A small protein that binds along an exposed β-strand has two chemical problems to solve. Its backbone must replace the hydrogen bonds that the strand makes with water, and its side chains must suit the neighboring surface, where aromatic, aliphatic and charged groups lie close together. Here the target is a DUF3806 domain-containing protein from Halieaceae, and the binder is a 73-residue minibinder. All structures and binding effects described here are computed estimates that only experiments could confirm.

Target sequence: MASAQLIDKRVTALNPLDRQYMDVQRQALNELTLRYYGGRCCRSEAELDYLQRLLDDGHVTPDQTRELQAMGVALGDLLATELDMHWVVYEDIKGRSRALRLGETENYLFPVTMIARRHEGGDRTPVINIYQQAFAAIEAARPPLPFEEPPKDAR

Starting binder: MKPLVLSKSYDKLPDADAVKKRLAAKLKKRGIKYKNIKAYFRVPEVKGKGLQYFLYLAFDVDDLEKAKKIKLD

In silico complex, binder last:
Amino acid sequence: MASAQLIDKRVTALNPLDRQYMDVQRQALNELTLRYYGGRCCRSEAELDYLQRLLDDGHVTPDQTRELQAMGVALGDLLATELDMHWVVYEDIKGRSRALRLGETENYLFPVTMIARRHEGGDRTPVINIYQQAFAAIEAARPPLPFEEPPKDAR
Amino acid sequence: MKPLVLSKSYDKLPDADAVKKRLAAKLKKRGIKYKNIKAYFRVPEVKGKGLQYFLYLAFDVDDLEKAKKIKLD
Repeated sequence: MASAQLIDKRVTALNPLDRQYMDVQRQALNELTLRYYGGRCCRSEAELDYLQRLLDDGHVTPDQTRELQAMGVALGDLLATELDMHWVVYEDIKGRSRALRLGETENYLFPVTMIARRHEGGDRTPVINIYQQAFAAIEAARPPLPFEEPPKDAR
Repeated sequence: MKPLVLSKSYDKLPDADAVKKRLAAKLKKRGIKYKNIKAYFRVPEVKGKGLQYFLYLAFDVDDLEKAKKIKLD
């Protein structure tokens, strides 16, 4: 607890403007998936297909930073749902970012740029692999719930 | 005791428990008393490298200056 205070950062809740902007990003992505594929992202692994197809089909190109970041918000919403994480503002010496936090632990994901930074740099790693890598890191760091025992079948 | 955070970035998800055990062994070998080693991840996308796994080990030590010189594996 005291040792974690040595990390030079500030973590706060999203403000109303952050929430509005993220809703704009979510709407923009849904307009793309409706236009090209006739469906919306649904916070399930099926949405990873829509994200991958937008890239493969060239409907979002590496220079379309705003669209790529909207895809990162959708990826983050899926991760938040599947990992029980919540959105925060993470601010350190490098700047201000939207992040996911695991409970009140110091475990964070930064999904808004996970697709954008790769695609701007020509990295073609499939979106499902990015999702799986982020998922695995948080599951490895997950503490037990405060009132739960270790698994009873630890034999 | 005084708080310390040591960190290292990895290209692949490390075994945090193994890193904690190796840190504990290094502290013990150097005669440094310690407690409460906790591990955390910060997982950003870094341009040109993909997801990077920043592992932070937060703990308390009796000899801060000796402990600061330890490098994580």

In the starting model, the binder's second strand pairs with the target through backbone hydrogen bonds from Phe41 and Val43 to target Tyr108. Further along, binder Glu45 forms a salt bridge with target Arg118. The binder's Leu13, Leu51 and Tyr53 rest against a target helix, while its first strand meets the target's N-terminal segment. Each mutant is built on the baseline, the best design so far, and compared with it.

The replacement p.Tyr56Leu gives a large predicted loss. Tyr56, on the binder's third strand, only grazes target Ile7, yet with leucine the binder cannot be placed reliably. So slight a contact does not explain the result, and the starting design remains the baseline.

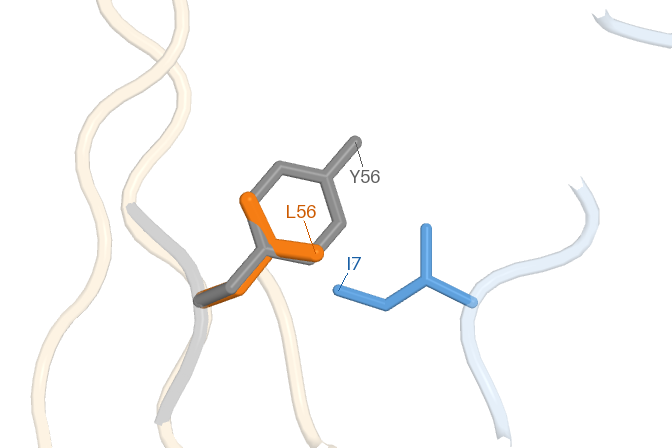
Binder p.Tyr56Leu near target Ile7, overlaid on the earlier pose, with the old side chain gray, the new one orange and target residues blue. Throughout, dashed lines are the polar contacts of just the one model drawn; the text follows the consensus of the predictions, so the two can differ.

Combining p.Pro3Lys and p.Phe41Lys is strongly disfavored by the calculation. Pro3 lies against target Ser3 and Leu6, while Phe41 joins the strand pairing and touches target Ala141. Both nonpolar side chains become charged, and no dependable binding arrangement emerges. Either change could be responsible.

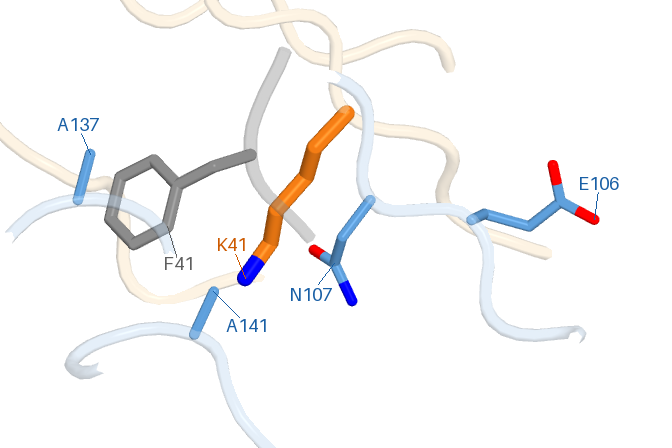
Binder p.Phe41Lys with target Glu106, Asn107, Ala137 and Ala141.

With p.Val43Met and p.Asp60Tyr, predicted affinity decreases sharply. Val43 bonds to the backbone of target Tyr108 and leans on Leu109, whereas Asp60 merely brushes target Ser3. Flexible methionine may support the strand less well than β-branched valine, but the mutant's placement is too uncertain to show this, and the new tyrosine may also contribute.

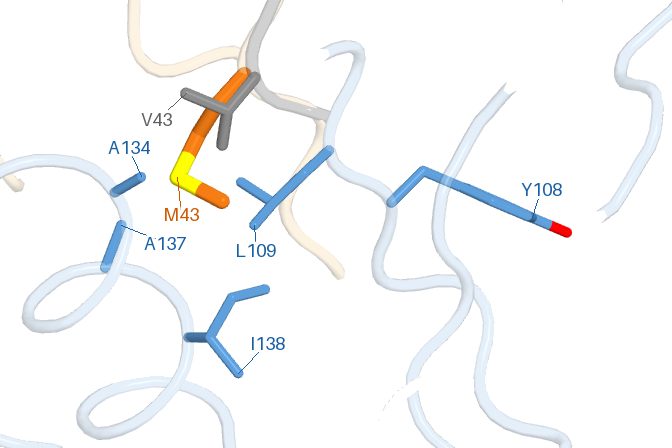
Binder p.Val43Met with target Tyr108, Leu109, Ala134, Ala137 and Ile138.

The pair p.Val43Ile and p.Tyr56Asp comes out ahead in the prediction. Isoleucine keeps valine's branching, backbone bonding and contact with target Leu109, and with one more carbon it also reaches target Ala137. Asp56 and binder Val5 now rest against target Ile7, although a few contacts elsewhere lapse. Better filling between the target's strand and helix is a plausible explanation, but neither replacement is tested alone. Both enter the baseline.

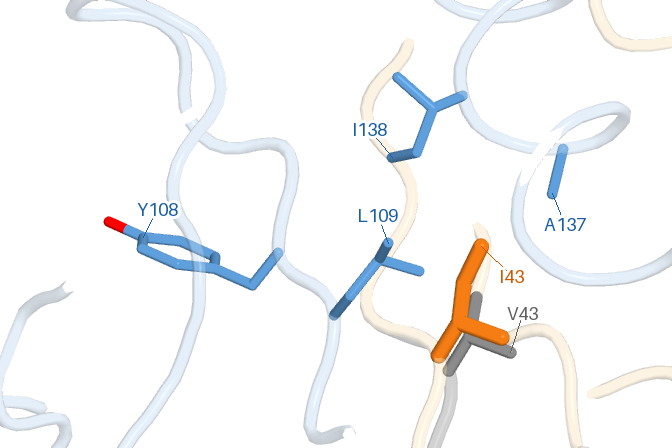
Binder p.Val43Ile with target Tyr108, Leu109, Ala137 and Ile138.

Adding p.Pro44Tyr and p.Leu51Met yields a predicted gain. Proline hardly reaches target Phe110, whereas tyrosine lies against it, and binder Ile43 acquires a backbone hydrogen bond to that same residue. Removing proline's constraint may let the strand pairing extend. Met51 retains leucine's contacts with target Met114, Gln133 and Ala134, and its share of the gain is unknown. Both are carried forward, even though binder Glu45 now sits near the similarly charged target Asp123.

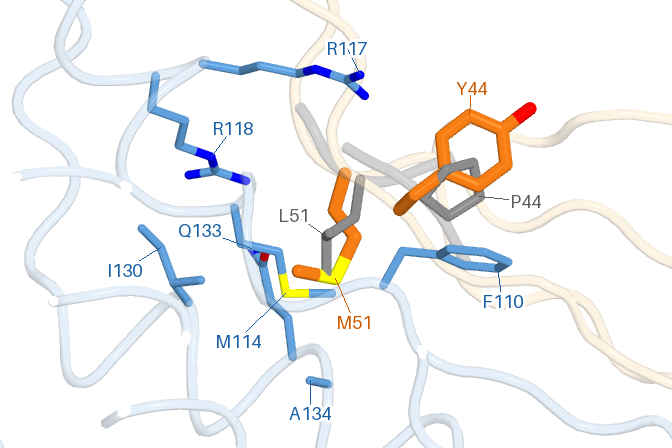
Binder p.Leu51Met and p.Pro44Tyr with target Phe110, Met114, Arg117, Arg118, Ile130, Gln133 and Ala134.

The mutant carrying p.Tyr40Leu and p.Glu45Asp is far inferior by the score. Tyr40 covers target Thr105, Glu106 and Asn107; leucine keeps only Glu106 among these and meets Lys9 and Tyr108 as the binder shifts. Aspartate preserves the salt bridge to target Arg118 and the backbone bond to Arg117, but the shorter side chain no longer nestles against those residues or Met114. Keeping the charge pair evidently does not make up for the other changes.

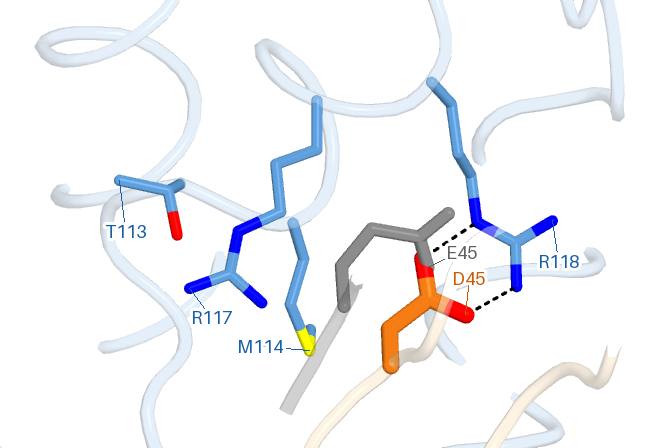
Binder p.Glu45Asp with target Thr113, Met114, Arg117 and Arg118.

A large predicted loss follows p.Leu4Gly with p.Leu13Ala. Leu4 makes only glancing contact with target Ala4 and Leu6, and glycine still grazes Leu6. Shortening the binder's loop residue Leu13 removes its contact with target Ala137. The cost could come from that lost nonpolar surface, from glycine loosening the binder's first strand, or from both.

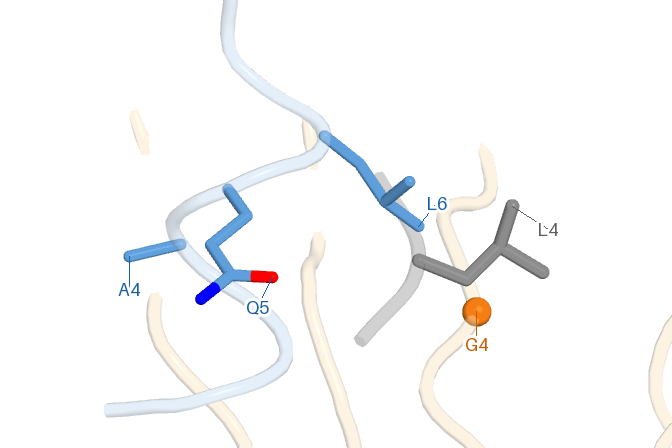
Binder p.Leu4Gly with target Ala4, Gln5 and Leu6.

Together, p.Tyr53Phe and p.Asp56Glu come out far behind in the prediction. Phenylalanine keeps the contact with target Ala137 while giving up a hydroxyl group. Glu56 has no stable target partner, and binder Val5 also loses target Ile7; a new hydrogen bond from binder Arg42 to target Tyr90 does not compensate. Even conservative replacements can be costly, though this pair does not reveal which matters more.

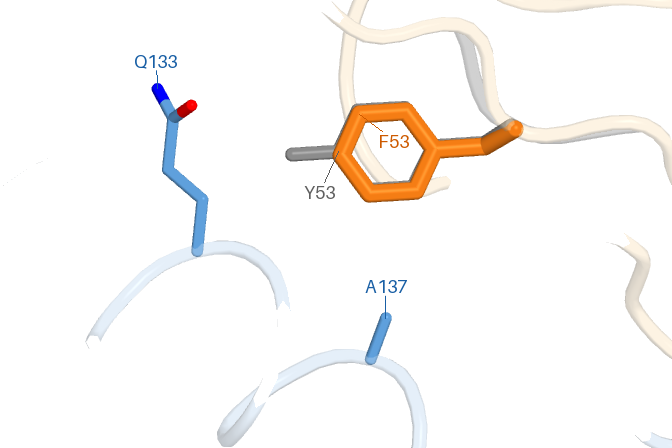
Binder p.Tyr53Phe with target Gln133 and Ala137.

With p.Glu45Trp alone, predicted affinity increases. Glutamate offers a salt bridge to target Arg118 but lies close to Asp123. Tryptophan gives up both charge interactions, keeps the backbone bond to Arg117, and spreads across target Met114, Arg117, Arg118, Asp123, Thr125 and Ile130. Binder Lys47 also gains a contact with target Gly121, and Met51 with Ile130. A broad indole ring can lie against both nonpolar groups and arginine side chains, which probably suits this patch better than a carboxylate does. Trp45 joins the baseline.

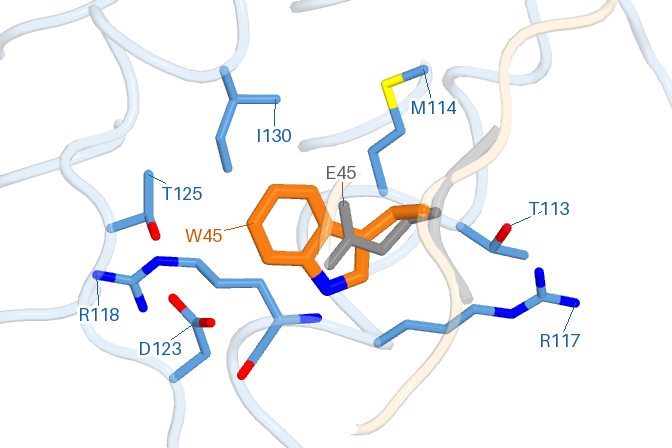
Binder p.Glu45Trp with target Thr113, Met114, Arg117, Arg118, Asp123, Thr125 and Ile130.

The replacement p.Leu4Ile leaves predicted affinity essentially unchanged. Leu4 has no persistent target contact in this baseline, and its isomer only skims target Leu6. Such a similar side chain at the rim alters little, and leucine stays.

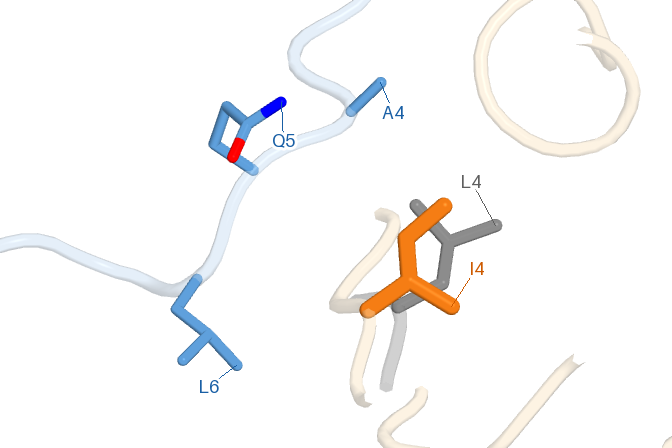
Binder p.Leu4Ile with target Ala4, Gln5 and Leu6.

The calculation strongly disfavors p.Leu4Phe with p.Tyr44Glu. Phe4 finds no lasting partner on the target. Glu44 still touches target Phe110 and adds a salt bridge to Arg117, but the binder shifts: its Leu13 leaves target Ala137, its Tyr40 leaves Thr105 and Asn107, and its Arg42 approaches the positive target Lys94. The new salt bridge seems to be outweighed by changes elsewhere.

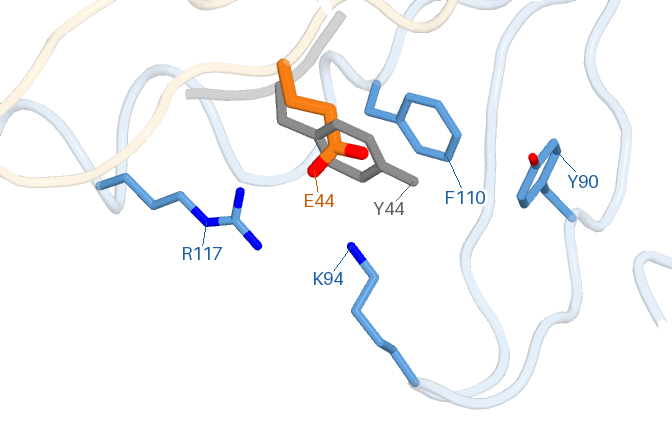
Binder p.Tyr44Glu with target Tyr90, Lys94, Phe110 and Arg117.

The pair p.Pro3Ile and p.Lys68Leu is about level with the baseline by the score. Neither original residue holds a steady target contact at this stage. Ile3 brushes target Leu6, and Leu68, on the binder's second helix, settles against target Ala4. These peripheral nonpolar contacts bring no clear predicted benefit, and neither replacement is kept.

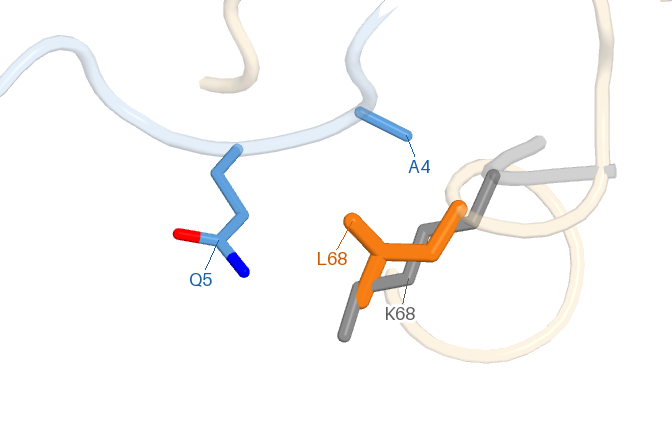
Binder p.Lys68Leu with target Ala4 and Gln5.

Predicted affinity decreases steeply with p.Arg42Leu and p.Tyr44Arg. Leu42 keeps arginine's contacts with target Tyr108 and Phe110 and adds Tyr90, while Arg44 still touches Phe110. These contacts alone do not account for the loss. Leucine lacks the flat, charged guanidinium group that can interact with aromatic rings, and Arg44 may bring positive charge near target Arg117, but both explanations are inferences.

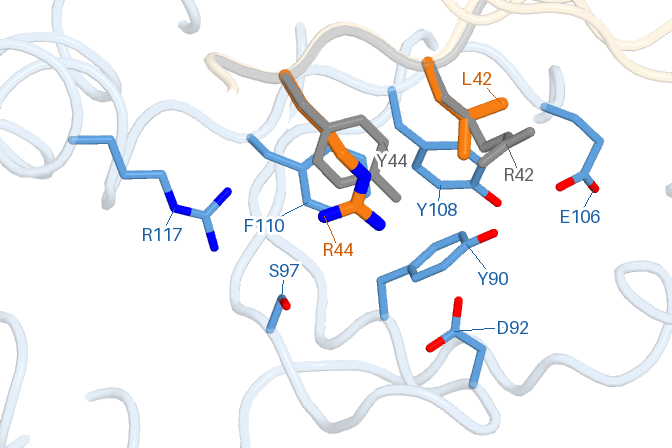
Binder p.Arg42Leu and p.Tyr44Arg with target Tyr90, Asp92, Ser97, Glu106, Tyr108, Phe110 and Arg117.

Introducing p.Pro3Val and p.Leu6Tyr produces a large predicted loss. Val3 now grazes target Gln5, Leu6 and Ile7, and Tyr6 trades leucine's faint contact with target Ser3 for a firmer one with Ala2. Meanwhile binder Val5 loses target Leu6, and Tyr40 loses Thr105 and Asn107. Remodelling the first strand may therefore disturb more useful contacts than it creates.

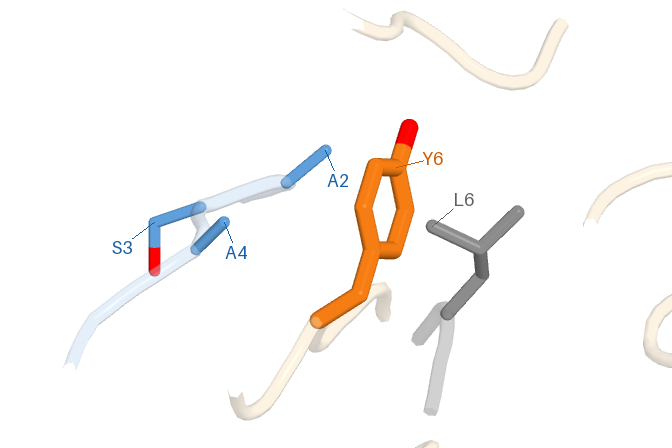
Binder p.Leu6Tyr with target Ala2, Ser3 and Ala4.

The mutant with p.Ala39Glu and p.Arg42Glu is markedly inferior by the score. Ala39 only just meets target Asn107, while Arg42 lies against Tyr108 and Phe110. With both made acidic, the prediction finds no trustworthy placement. Repulsion from target Glu106 is conceivable, as is the loss of arginine's aromatic contacts.

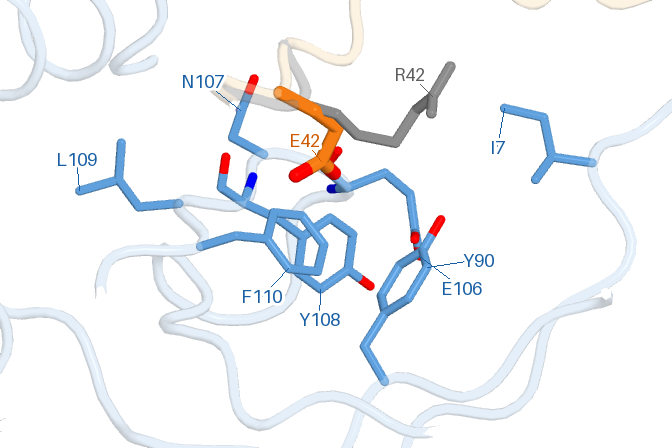
Binder p.Arg42Glu, overlaid on the earlier pose, with target Ile7, Tyr90, Glu106, Asn107, Tyr108, Leu109 and Phe110.

The combination of p.Phe41Asn and p.Tyr44Gln gives no appreciable predicted gain or loss. Asn41 gives up target Ala141 but keeps the backbone pairing with Tyr108, adds pairing with Glu106 and hydrogen-bonds to Asn107. Gln44 stays against target Phe110. The binder shifts, exchanging some contacts for others. Neutral polar side chains thus seem tolerable here, at least together, but the baseline stands.

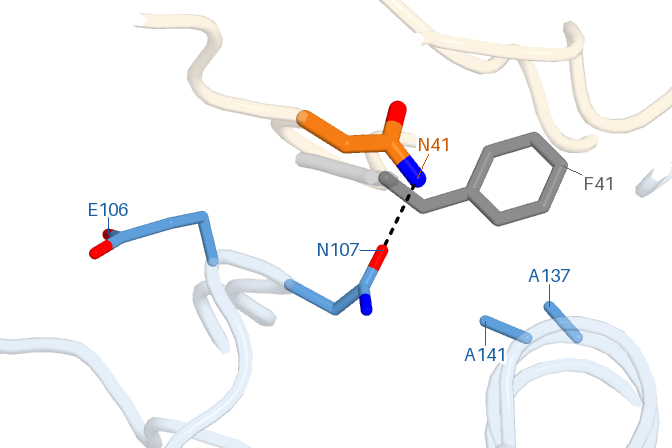
Binder p.Phe41Asn with target Glu106, Asn107, Ala137 and Ala141.

Pairing p.Tyr44Leu with the reversion p.Trp45Glu comes out behind in the prediction. Leu44 maintains contact with target Phe110. Glu45 recovers its salt bridge to target Arg118, but again sits near Asp123 and lacks tryptophan's reach to Met114, Thr125 and Ile130. The supporting contacts of binder Lys47 with Gly121 and Met51 with Ile130 also disappear. This agrees with the earlier predicted benefit of tryptophan, although leucine may contribute to the loss.

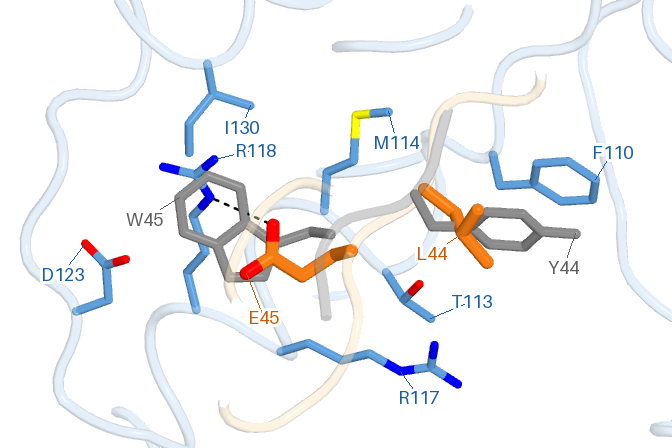
Binder p.Trp45Glu and p.Tyr44Leu with target Phe110, Thr113, Met114, Arg117, Arg118, Asp123 and Ile130.

On its own, p.Arg42Gln is heavily disfavored by the calculation. Where arginine rests firmly against target Tyr108 and Phe110, glutamine only skims them, along with Tyr90 and Glu106. This single replacement shows that position 42 matters to the prediction. Since the leucine and glutamate mutants also fare poorly, arginine's combination of length and positive charge probably suits this aromatic patch.

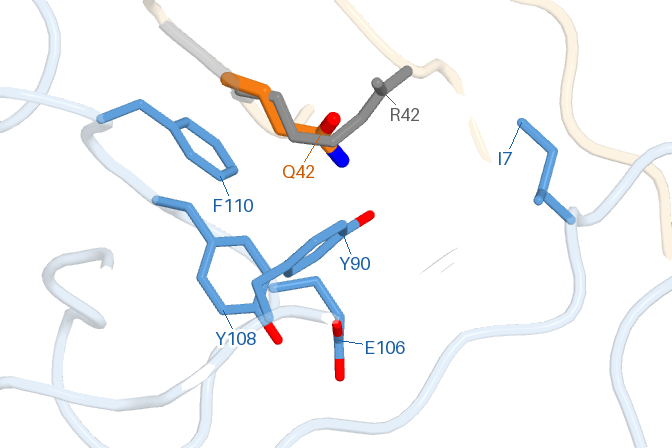
Binder p.Arg42Gln with target Ile7, Tyr90, Glu106, Tyr108 and Phe110.

The best design overall carries p.Val43Ile, p.Pro44Tyr, p.Glu45Trp, p.Leu51Met and p.Tyr56Asp. It is far superior to the starting binder by the score, and its interface is predicted with confidence.

Final binder: MKPLVLSKSYDKLPDADAVKKRLAAKLKKRGIKYKNIKAYFRIYWVKGKGMQYFLDLAFDVDDLEKAKKIKLD

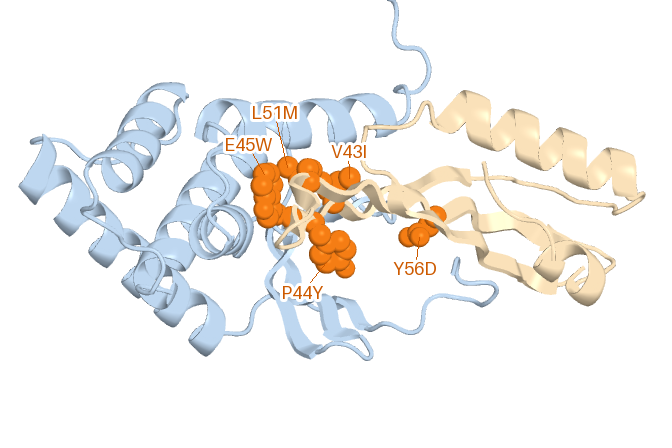
The final complex, with the target pale blue, the binder pale orange and side chains that differ from the start shown as orange spheres.

For this target, the predictions favor an interface built on binder positions 40 to 45, with the backbones of residues 41 and 43 paired to target Tyr108 and Phe110. The clearest side-chain preferences are arginine at 42, against those two rings, and tryptophan at 45, across the patch around target Met114, Arg117, Arg118 and Ile130. Evidence from paired replacements also supports tyrosine at 40, a branched nonpolar residue such as isoleucine at 43, and an uncharged residue such as tyrosine at 44. Position 41 can be phenylalanine or, alongside Gln44, asparagine. Binder Leu13, Met51 and Tyr53 supply bulky, largely nonpolar cover for the target helix around Gln133 and Ala137.

The predictions argue against replacing Arg42 and, less directly, against charge at 41 or 44 or shortening Leu13. Position 56 calls for caution, since aspartate is carried forward but the leucine and glutamate mutants fall far behind. Extra contacts with the target's N-terminal segment bring no predicted gain on their own, and a salt bridge is not favored when it comes at the expense of broad, close side-chain contact.